# Designing an antibody Fv against a YlxR domain protein

The target is a YlxR domain-containing protein from the Terrabacteria group: MKHVPLRMCVACRKRRPKGELLRVVLTEGGFLLDPTGKLPGRGAYVCPDNPDCWTEKKLRRFAGGRAKALSEALMAHLGGKDGQNTHLPAG

The starting Fv: VH: EVQLLESGGGLVQPGGSLRLSCAASGFTFSDYLMSWVRQAPGKGLELVSDIFNEDGFIATYYSDSVKDRFTISRDDSKNTLYLQMNSLRAEDTAVYYCTVEEEGYFLYWGQGTLVTVSS VL: DIQLTQSPSSLSASVGDRVTITCRASQSVSDSTTVRLHWYQQKPGKAPKLLIYRVSTLQSGVPSRFSGSGSGTDFTLTISSLQPEDFATYYCQHGYSDIDTFGGGTKVEIK

This is the structural model for those sequences.
Amino acid sequence: MKHVPLRMCVACRKRRPKGELLRVVLTEGGFLLDPTGKLPGRGAYVCPDNPDCWTEKKLRRFAGGRAKALSEALMAHLGGKDGQNTHLPAG
Amino acid sequence: EVQLLESGGGLVQPGGSLRLSCAASGFTFSDYLMSWVRQAPGKGLELVSDIFNEDGFIATYYSDSVKDRFTISRDDSKNTLYLQMNSLRAEDTAVYYCTVEEEGYFLYWGQGTLVTVSS
Amino acid sequence: DIQLTQSPSSLSASVGDRVTITCRASQSVSDSTTVRLHWYQQKPGKAPKLLIYRVSTLQSGVPSRFSGSGSGTDFTLTISSLQPEDFATYYCQHGYSDIDTFGGGTKVEIK
């Protein structure tokens, strides 16, 4: 029997297979992007393939006052066209 | 077959409290955003609150009309959604529906439970 | 802040009539990939039922006489041949990421 875990994108509320989503983790220093899904802590999920899900407006319900920083981090990580490896520090 | 069964409605005086419950079955409850939508007699529909839980991350949202008076919660081990309503006012009189939200629309609805706030 | 205005607020029609209900948004309800405009049917004393999602996709079990169309700010629900079971109130709804908003409803009554 196949059981595919589903998670909800916090921006668009679309439910998708967990492996199709980018995990983010809230730490004491802010959000940390977790592309491998292996960081400890409480996780939430965002569509990596829909730029509308990375906007401050769509993230405000989830992230509150941290929405701008999270938006910028997502755009930097996912919006790069040159294939650069992006490290995202806490905060 | 998806079922949502609300309970806990009734008559209460202004300033009183009620706790609504919604028993869910027929779907994987923990995978879904759950919502309360209400309808005052003869009026339209209003989103009251919603809640989701992803790997222990819990987010809740409240309309301005109920913020700081109502508390939404869920117990995923019991497949149950709750709404704690405090400091009730006459304008809170409505049928309260338990709903499953999918991509911003309300996919499944319970039968509703009537809350009447009057002296 | 997106407000939905439905018109008419009520209408009377006969079985077999073609019925058209409109929903106008105060701002565009489209993003680059999704139009988040949905329709519900509610019969007296009953819960609402999802009818159409994302403008034009019929929910499972909804008869093909129902259709939805529109874009931008203007959306339409059409019942091609009204049946006795279609007398109800119809609501449009916009599911934007931070606020879910319903229209005021359109009551369809038997003439």

The site is rich in basic residues. It takes in the target's stretch from Leu6 to Arg15, strand residues Leu26, Phe31 and Ala44, loop residues Arg42, Gly43 and Asn50, and helical residues Asp52, Lys57, Lys58 and Arg60 to Phe62.

Binder residues are marked VH or VL, and unmarked residues belong to the target. Numbering runs sequentially along each chain. All structures and outcomes here are computed, and none has been checked by experiment. The starting Fv, which has no reliably predicted binding position, is the current lead at the outset.

## 1. CDR-H2, H3 and L1

The mutant combining VH Phe57 to Gly, VH Glu103 to Gln and VL Asp31 to Ser underperforms the start in silico. It removes an aromatic ring and two negative charges. Neither version docks convincingly, so contacts cannot explain the drop.

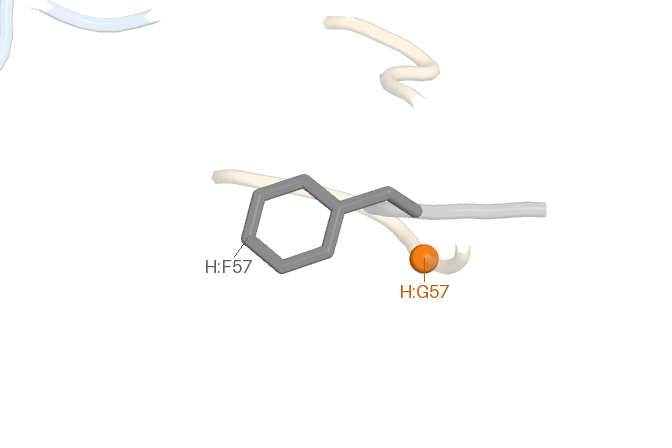
VH Phe57 to Gly, with the old binder overlaid on the new pose, the old side chain gray, the new residue orange and no target residue (blue in these close-ups) near enough to draw. In every panel, a dashed line is a polar contact in that particular model; a bond that most other predictions lack is treated as absent in the text.

## 2. CDR-H3 and L1 and L3

With VH Glu102 to Thr, VL Ser32 to Ile and VL Ser97 to Leu, the Fv underperforms in silico. Greasier light-chain loops and one less acid leave its placement uncertain, and no single replacement can be blamed.

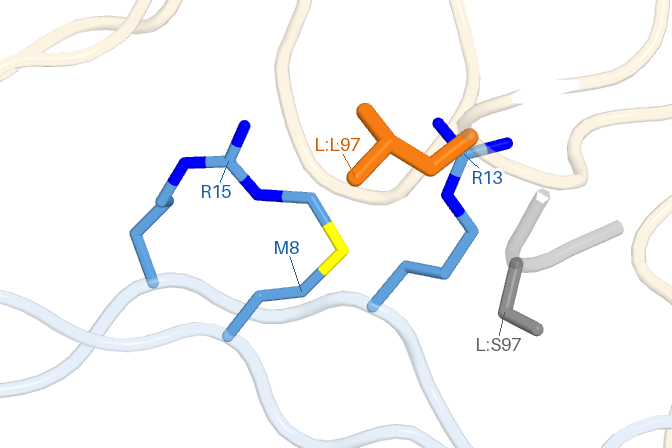
VL Ser97 to Leu near Met8, Arg13 and Arg15, with the old binder overlaid on the new pose.

## 3. CDR-L1

VL Asp31 to Tyr, on its own, underperforms the current lead in silico. Giving up a carboxylate might be costly against a basic target, but there is no trustworthy interface to support that reading.

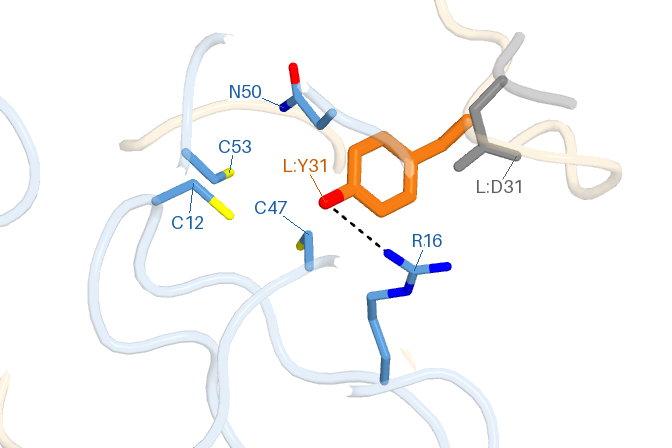
VL Asp31 to Tyr near Cys12, Arg16 and Asn50, with the old binder overlaid on the new pose.

## 4. CDR-H1 and H2

Combining VH Tyr32 to Gln, VH Asp50 to Glu and VH Asp55 to Trp gives a mutant that underperforms in silico. The tryptophan offers a broad surface for burial, yet no settled binding mode emerges.

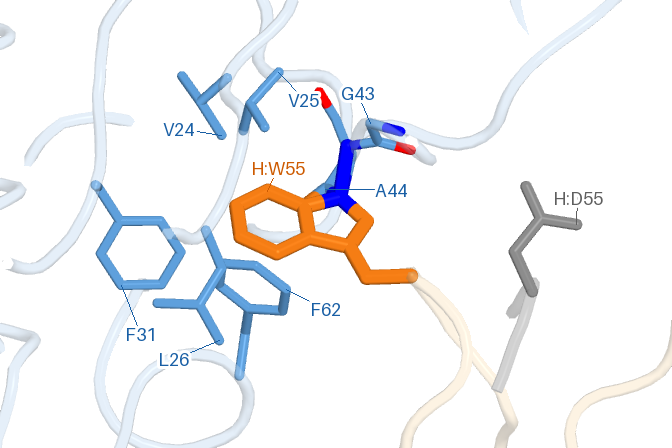
VH Asp55 to Trp near Leu26, Phe31 and Phe62, with the old binder overlaid on the new pose.

## 5. CDR-H1, H2 and H3

VH Leu33 to Val, VH Gly56 to Ser and VH Glu102 to Gln together underperform in silico. They shorten a hydrophobic side chain, restrict a flexible backbone and neutralize an acid. The docking remains too uncertain to show which matters.

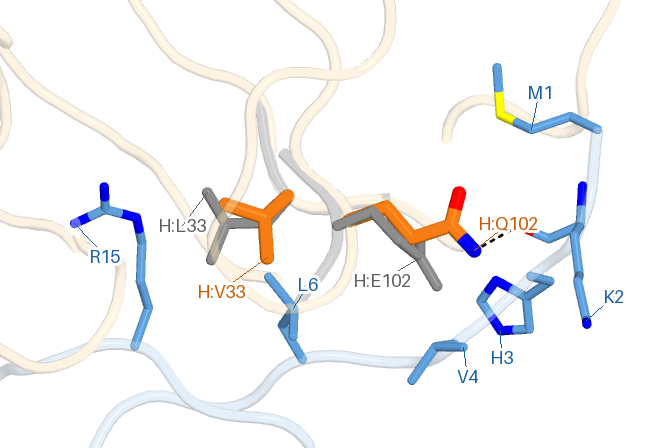
VH Leu33 to Val and VH Glu102 to Gln near Met1 to Val4, Leu6 and Arg15, with the old binder overlaid on the new pose.

## 6. CDR-H2 and L1

This mutant carries VH Asp50 to Tyr, VL Asp31 to Tyr and VL Ser32 to His, and it underperforms in silico. Swapping small polar side chains for rings produces no dependable contacts. The starting Fv is still the current lead.

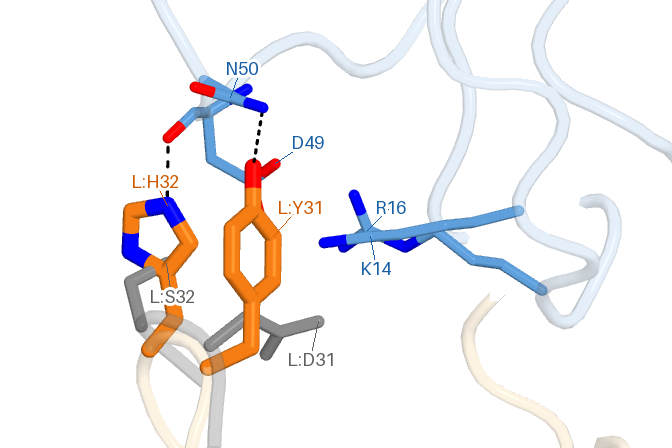
VL Asp31 to Tyr and VL Ser32 to His near Lys14, Arg16, Asp49 and Asn50, with the old binder overlaid on the new pose.

## 7. CDR-H3

VH Gly104 to Trp outperforms the start in silico by a wide margin and becomes the current lead. The Fv now has a well-defined position on the target.

Where glycine offered no side chain, the tryptophan lies against Cys12, Arg13 and Arg61 and hydrogen-bonds to the backbone of Ala11. An indole suits such a spot, since its flat face can rest against arginine side chains while its NH can donate a hydrogen bond. As the only replacement, it earns the credit, probably by anchoring CDR-H3.

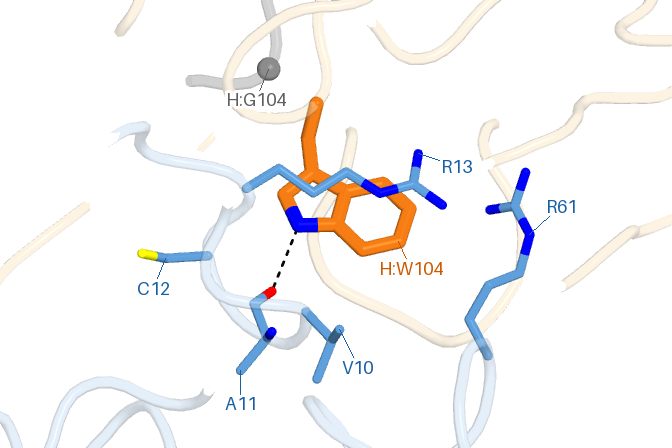
VH Gly104 to Trp with Val10, Ala11, Cys12, Arg13 and Arg61.

## 8. CDR-H3

Made on that new lead, VH Glu103 to Gln underperforms in silico. The glutamate rests against Lys14, and its backbone hydrogen-bonds to the backbone of Arg13. Glutamine keeps the Lys14 contact but loses that bond, while VL Thr33 picks up one to Asn50. A side-chain swap that breaks a backbone bond suggests a shift in the loop, which may be costly in this arrangement.

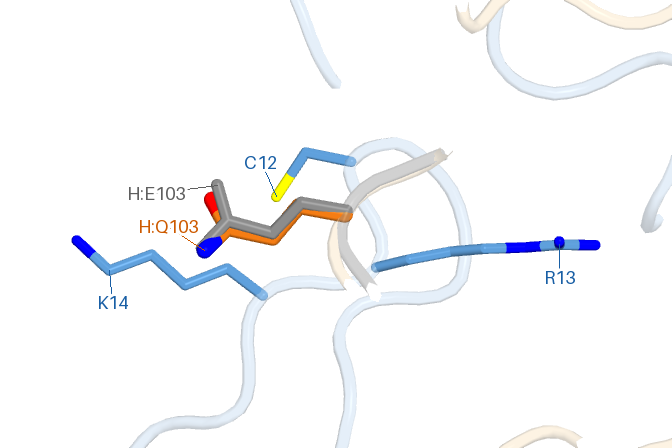
VH Glu103 to Gln with Cys12, Arg13 and Lys14.

## 9. CDR-H3 and L1

A mutant with VH Glu102 to Asp, VH Leu107 to Asp and VL Arg36 to Lys underperforms badly in silico, and its placement becomes unreliable. In the current lead, VH Glu102 only grazes Arg13, VH Leu107 makes no consistent target contact, and VL Arg36 sits near the similarly charged Lys58. These contacts do not explain the collapse. Putting a charge in place of the leucine might disturb the base of CDR-H3, but that is not tested alone.

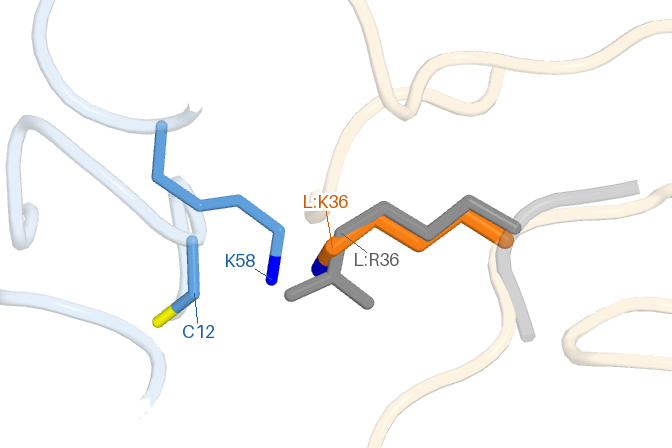
VL Arg36 to Lys with Cys12 and Lys58.

## 10. CDR-L1

VL Asp31 to Ser roughly ties with the current lead in silico and is not kept. The aspartate forms a salt bridge with Lys58 but also presses against the negative Asp52. Serine has no lasting contact with either, and VL Ser32 loses its backbone hydrogen bond to Asp52. The lost attraction and the relieved repulsion plausibly cancel.

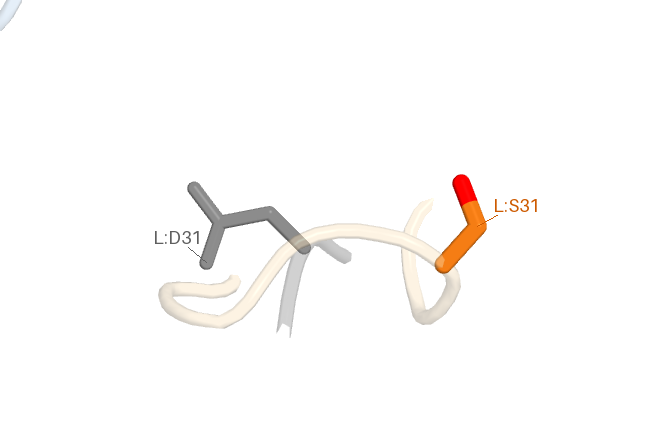
VL Asp31 to Ser, with the old binder overlaid on the new pose and no target residue near enough to draw.

## 11. CDR-L1

Changing VL Thr33 to Ser leaves performance in silico about level, so the threonine stays. It only brushes Asn50 and Asp52, whereas serine hydrogen-bonds to Asp52 through both backbone and side chain. Polar bonds at an interface edge compete with water, which may be why these bring no predicted gain.

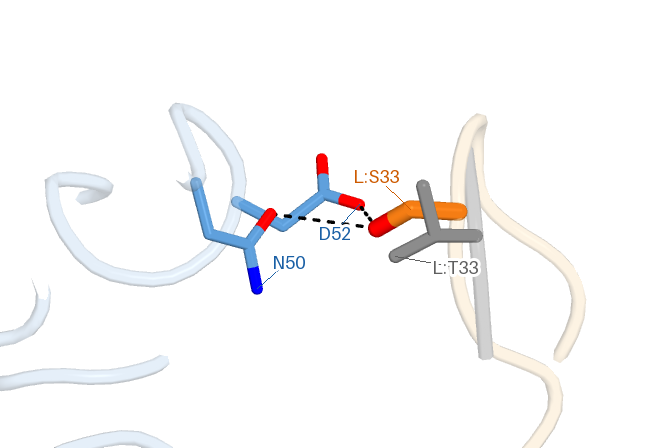
VL Thr33 to Ser with Asn50 and Asp52.

## 12. CDR-H3 and L1

Together, VH Glu103 to Gln, VH Leu107 to Asp and VL Thr33 to Ser underperform heavily in silico. The defined binding mode disappears, taking the VH Glu103 contacts with Arg13 and Lys14 with it. Alone, the glutamine costs less and the serine is neutral. Suspicion therefore falls on VH Asp107, shared with mutant 9, though the combination could also be responsible.

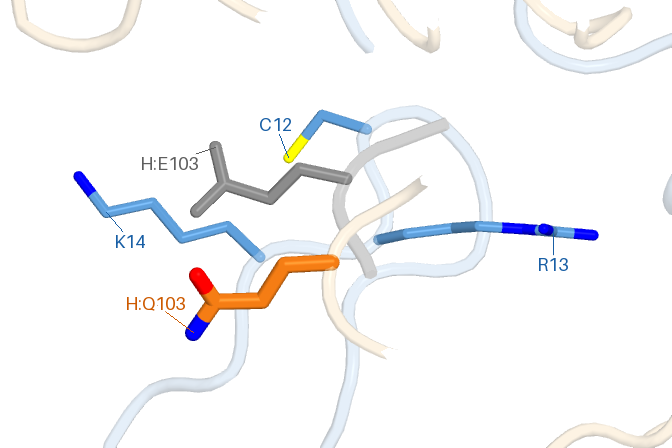
VH Glu103 to Gln with Cys12, Arg13 and Lys14.

## 13. CDR-H1, H2 and H3

With VH Leu33 to Gln, VH Asp55 to Val and VH Trp104 to Arg, the mutant underperforms by a wide margin in silico and no longer docks reliably.

All three positions are engaged in the current lead. VH Leu33 leans on Met8 and Arg13. VH Asp55 lies along Arg7, forms a salt bridge with it and hydrogen-bonds to Tyr45. VH Trp104 sits against Arg13 and Arg61, where another arginine would be expected to meet repulsion. Any of these replacements could contribute.

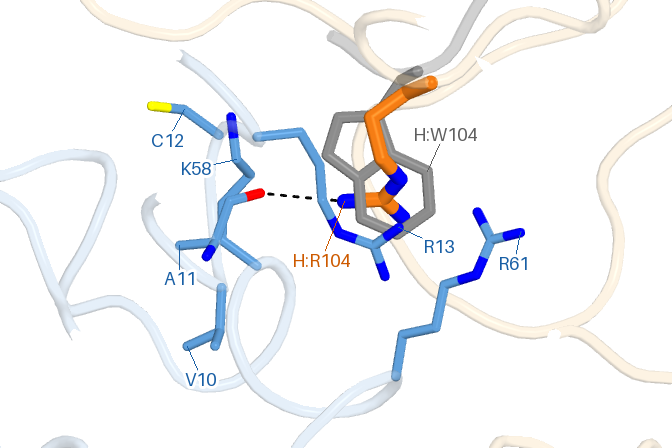
VH Trp104 to Arg with Ala11, Cys12, Arg13, Lys58 and Arg61.

## 14. CDR-H2

The conservative replacement VH Glu54 to Asp underperforms in silico. Glutamate contacts Arg7 and reaches the backbone of Met8 with a hydrogen bond. The shorter aspartate stays against Arg7 and gains a salt bridge to it, but the Met8 bond goes, and VH Phe57 loses contact with Leu26. The new ion pair apparently does not make up for a poorer fit of the loop.

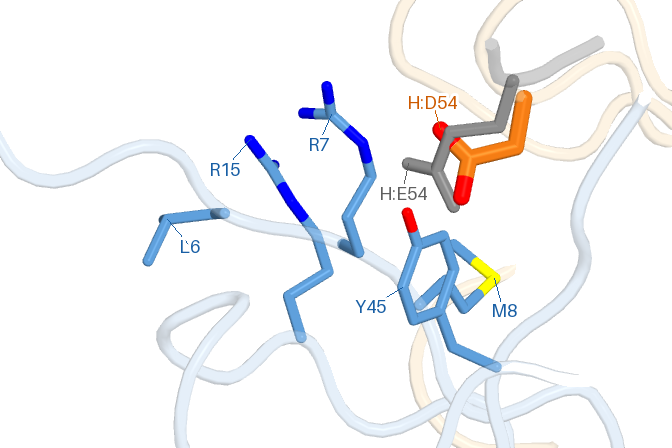
VH Glu54 to Asp with Leu6, Arg7, Met8, Arg15 and Tyr45.

## 15. CDR-H3

VH Glu103 to Val sharply underperforms the current lead in silico. The backbone bond to Arg13 and the contact with Lys14 give way to an uncertain placement. Since glutamine does less harm here, charge is unlikely to be the whole story. A short, branched, nonpolar side chain may suit both the loop and the neighboring lysine poorly.

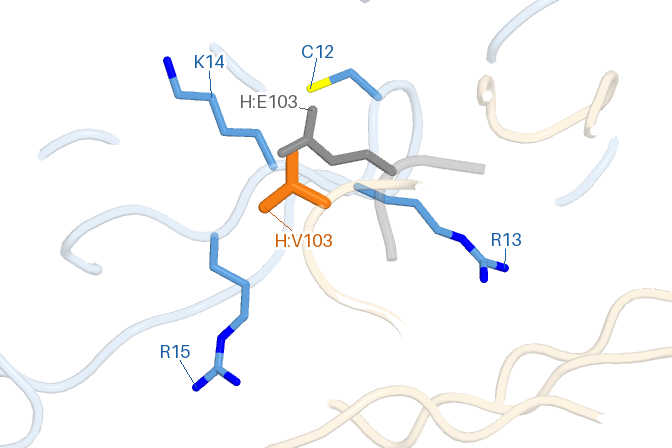
VH Glu103 to Val with Cys12, Arg13, Lys14 and Arg15.

## 16. CDR-H2 and H3

The mutant with VH Glu54 to Gln, VH Ile58 to Tyr and VH Glu103 to Gln strongly outperforms in silico and becomes the current lead.

The new side chains do little directly. VH Gln54 gives up the glutamate's contacts with Arg7 and Met8 and only skims Arg42. VH Tyr58 also skims Arg42, where the isoleucine had no regular contact. VH Gln103 again keeps Lys14 but loses the Arg13 backbone bond.

Elsewhere, VH Phe52 now nestles against Arg13, Arg61 and Phe62. Meanwhile VH Asp55 loses its Arg7 salt bridge and Tyr45 hydrogen bond, and VL Tyr96 stops resting against Lys58. A likely reading is that CDR-H2 reseats, and better aromatic burial outweighs these losses. No replacement can be credited alone, and VH Gln103, unfavorable by itself, may be merely tolerated.

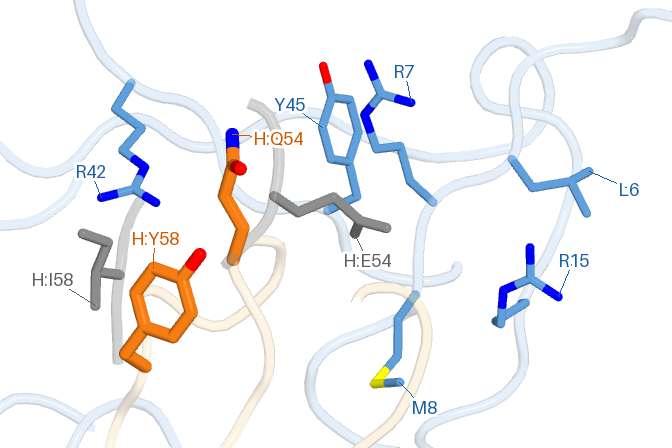
VH Glu54 to Gln and VH Ile58 to Tyr with Arg7, Met8, Arg42 and Tyr45.

## 17. CDR-H3 and L1 and L3

Adding VH Glu101 to Gln, VL Asp31 to Gly and VL Tyr96 to Phe gives about the same performance in silico, and the current lead stands. At VH 101, a salt bridge with Arg13 becomes a hydrogen bond. The glycine removes an acid crowding Asp52. VL Phe96 lacks the tyrosine's backbone hydrogen bond to Lys58 and just brushes Lys57. These effects may offset one another, or each may be small.

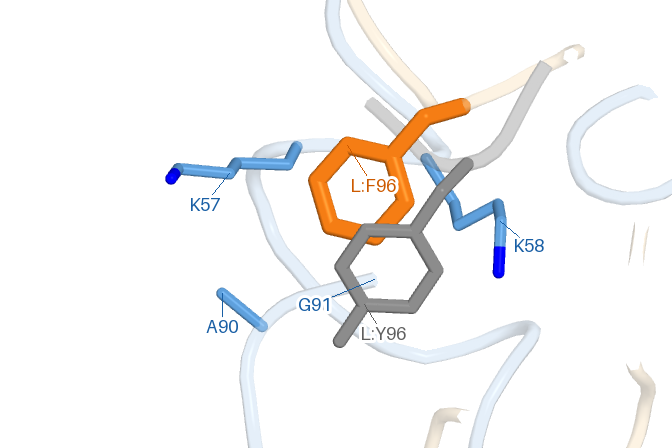
VL Tyr96 to Phe with Lys57, Lys58, Ala90 and Gly91.

## The best design and what the target wants

Mutant 16 is the best overall and far outperforms the start in silico, with a confidently modelled interface. It carries VH Glu54 to Gln, VH Ile58 to Tyr, VH Glu103 to Gln and VH Gly104 to Trp.

Its sequence: VH: EVQLLESGGGLVQPGGSLRLSCAASGFTFSDYLMSWVRQAPGKGLELVSDIFNQDGFYATYYSDSVKDRFTISRDDSKNTLYLQMNSLRAEDTAVYYCTVEEQWYFLYWGQGTLVTVSS VL: DIQLTQSPSSLSASVGDRVTITCRASQSVSDSTTVRLHWYQQKPGKAPKLLIYRVSTLQSGVPSRFSGSGSGTDFTLTISSLQPEDFATYYCQHGYSDIDTFGGGTKVEIK

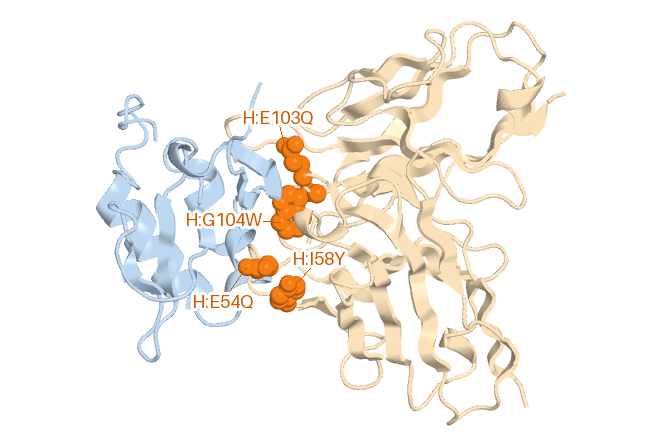
The whole final complex, with the target pale blue, the binder pale orange and side chains that differ from the start as orange spheres.

The predictions favor an aromatic core, above all tryptophan at VH 104, against Cys12, Arg13, Lys58 and Arg61 and bonded to the Ala11 backbone. VH Phe52 covers Met8, Val10, Arg13, Arg61 and Phe62, while VH Phe57 covers Leu26, Arg42 to Ala44 and Phe62. VH Leu33, Ala59 and framework Tyr61 extend this packing.

Around that core, the model places acids opposite arginines. VH Asp50 pairs with Arg13 and Arg61, VH Glu101 with Arg13, VH Asp31 with Arg15, and VL Asp98 with Arg60. VH Asp55 bonds to the Met8 backbone. These contacts are not tested individually in the final design.

The predictions prefer a long polar side chain at VH 103 to valine, and they disfavor aspartate at VH 54. They also argue, from combined replacements only, against aspartate at VH 107 and arginine at VH 104. Adjusting CDR-L1 near Asp52 makes little difference, and an extra hydrogen bond or salt bridge does not by itself improve predicted binding.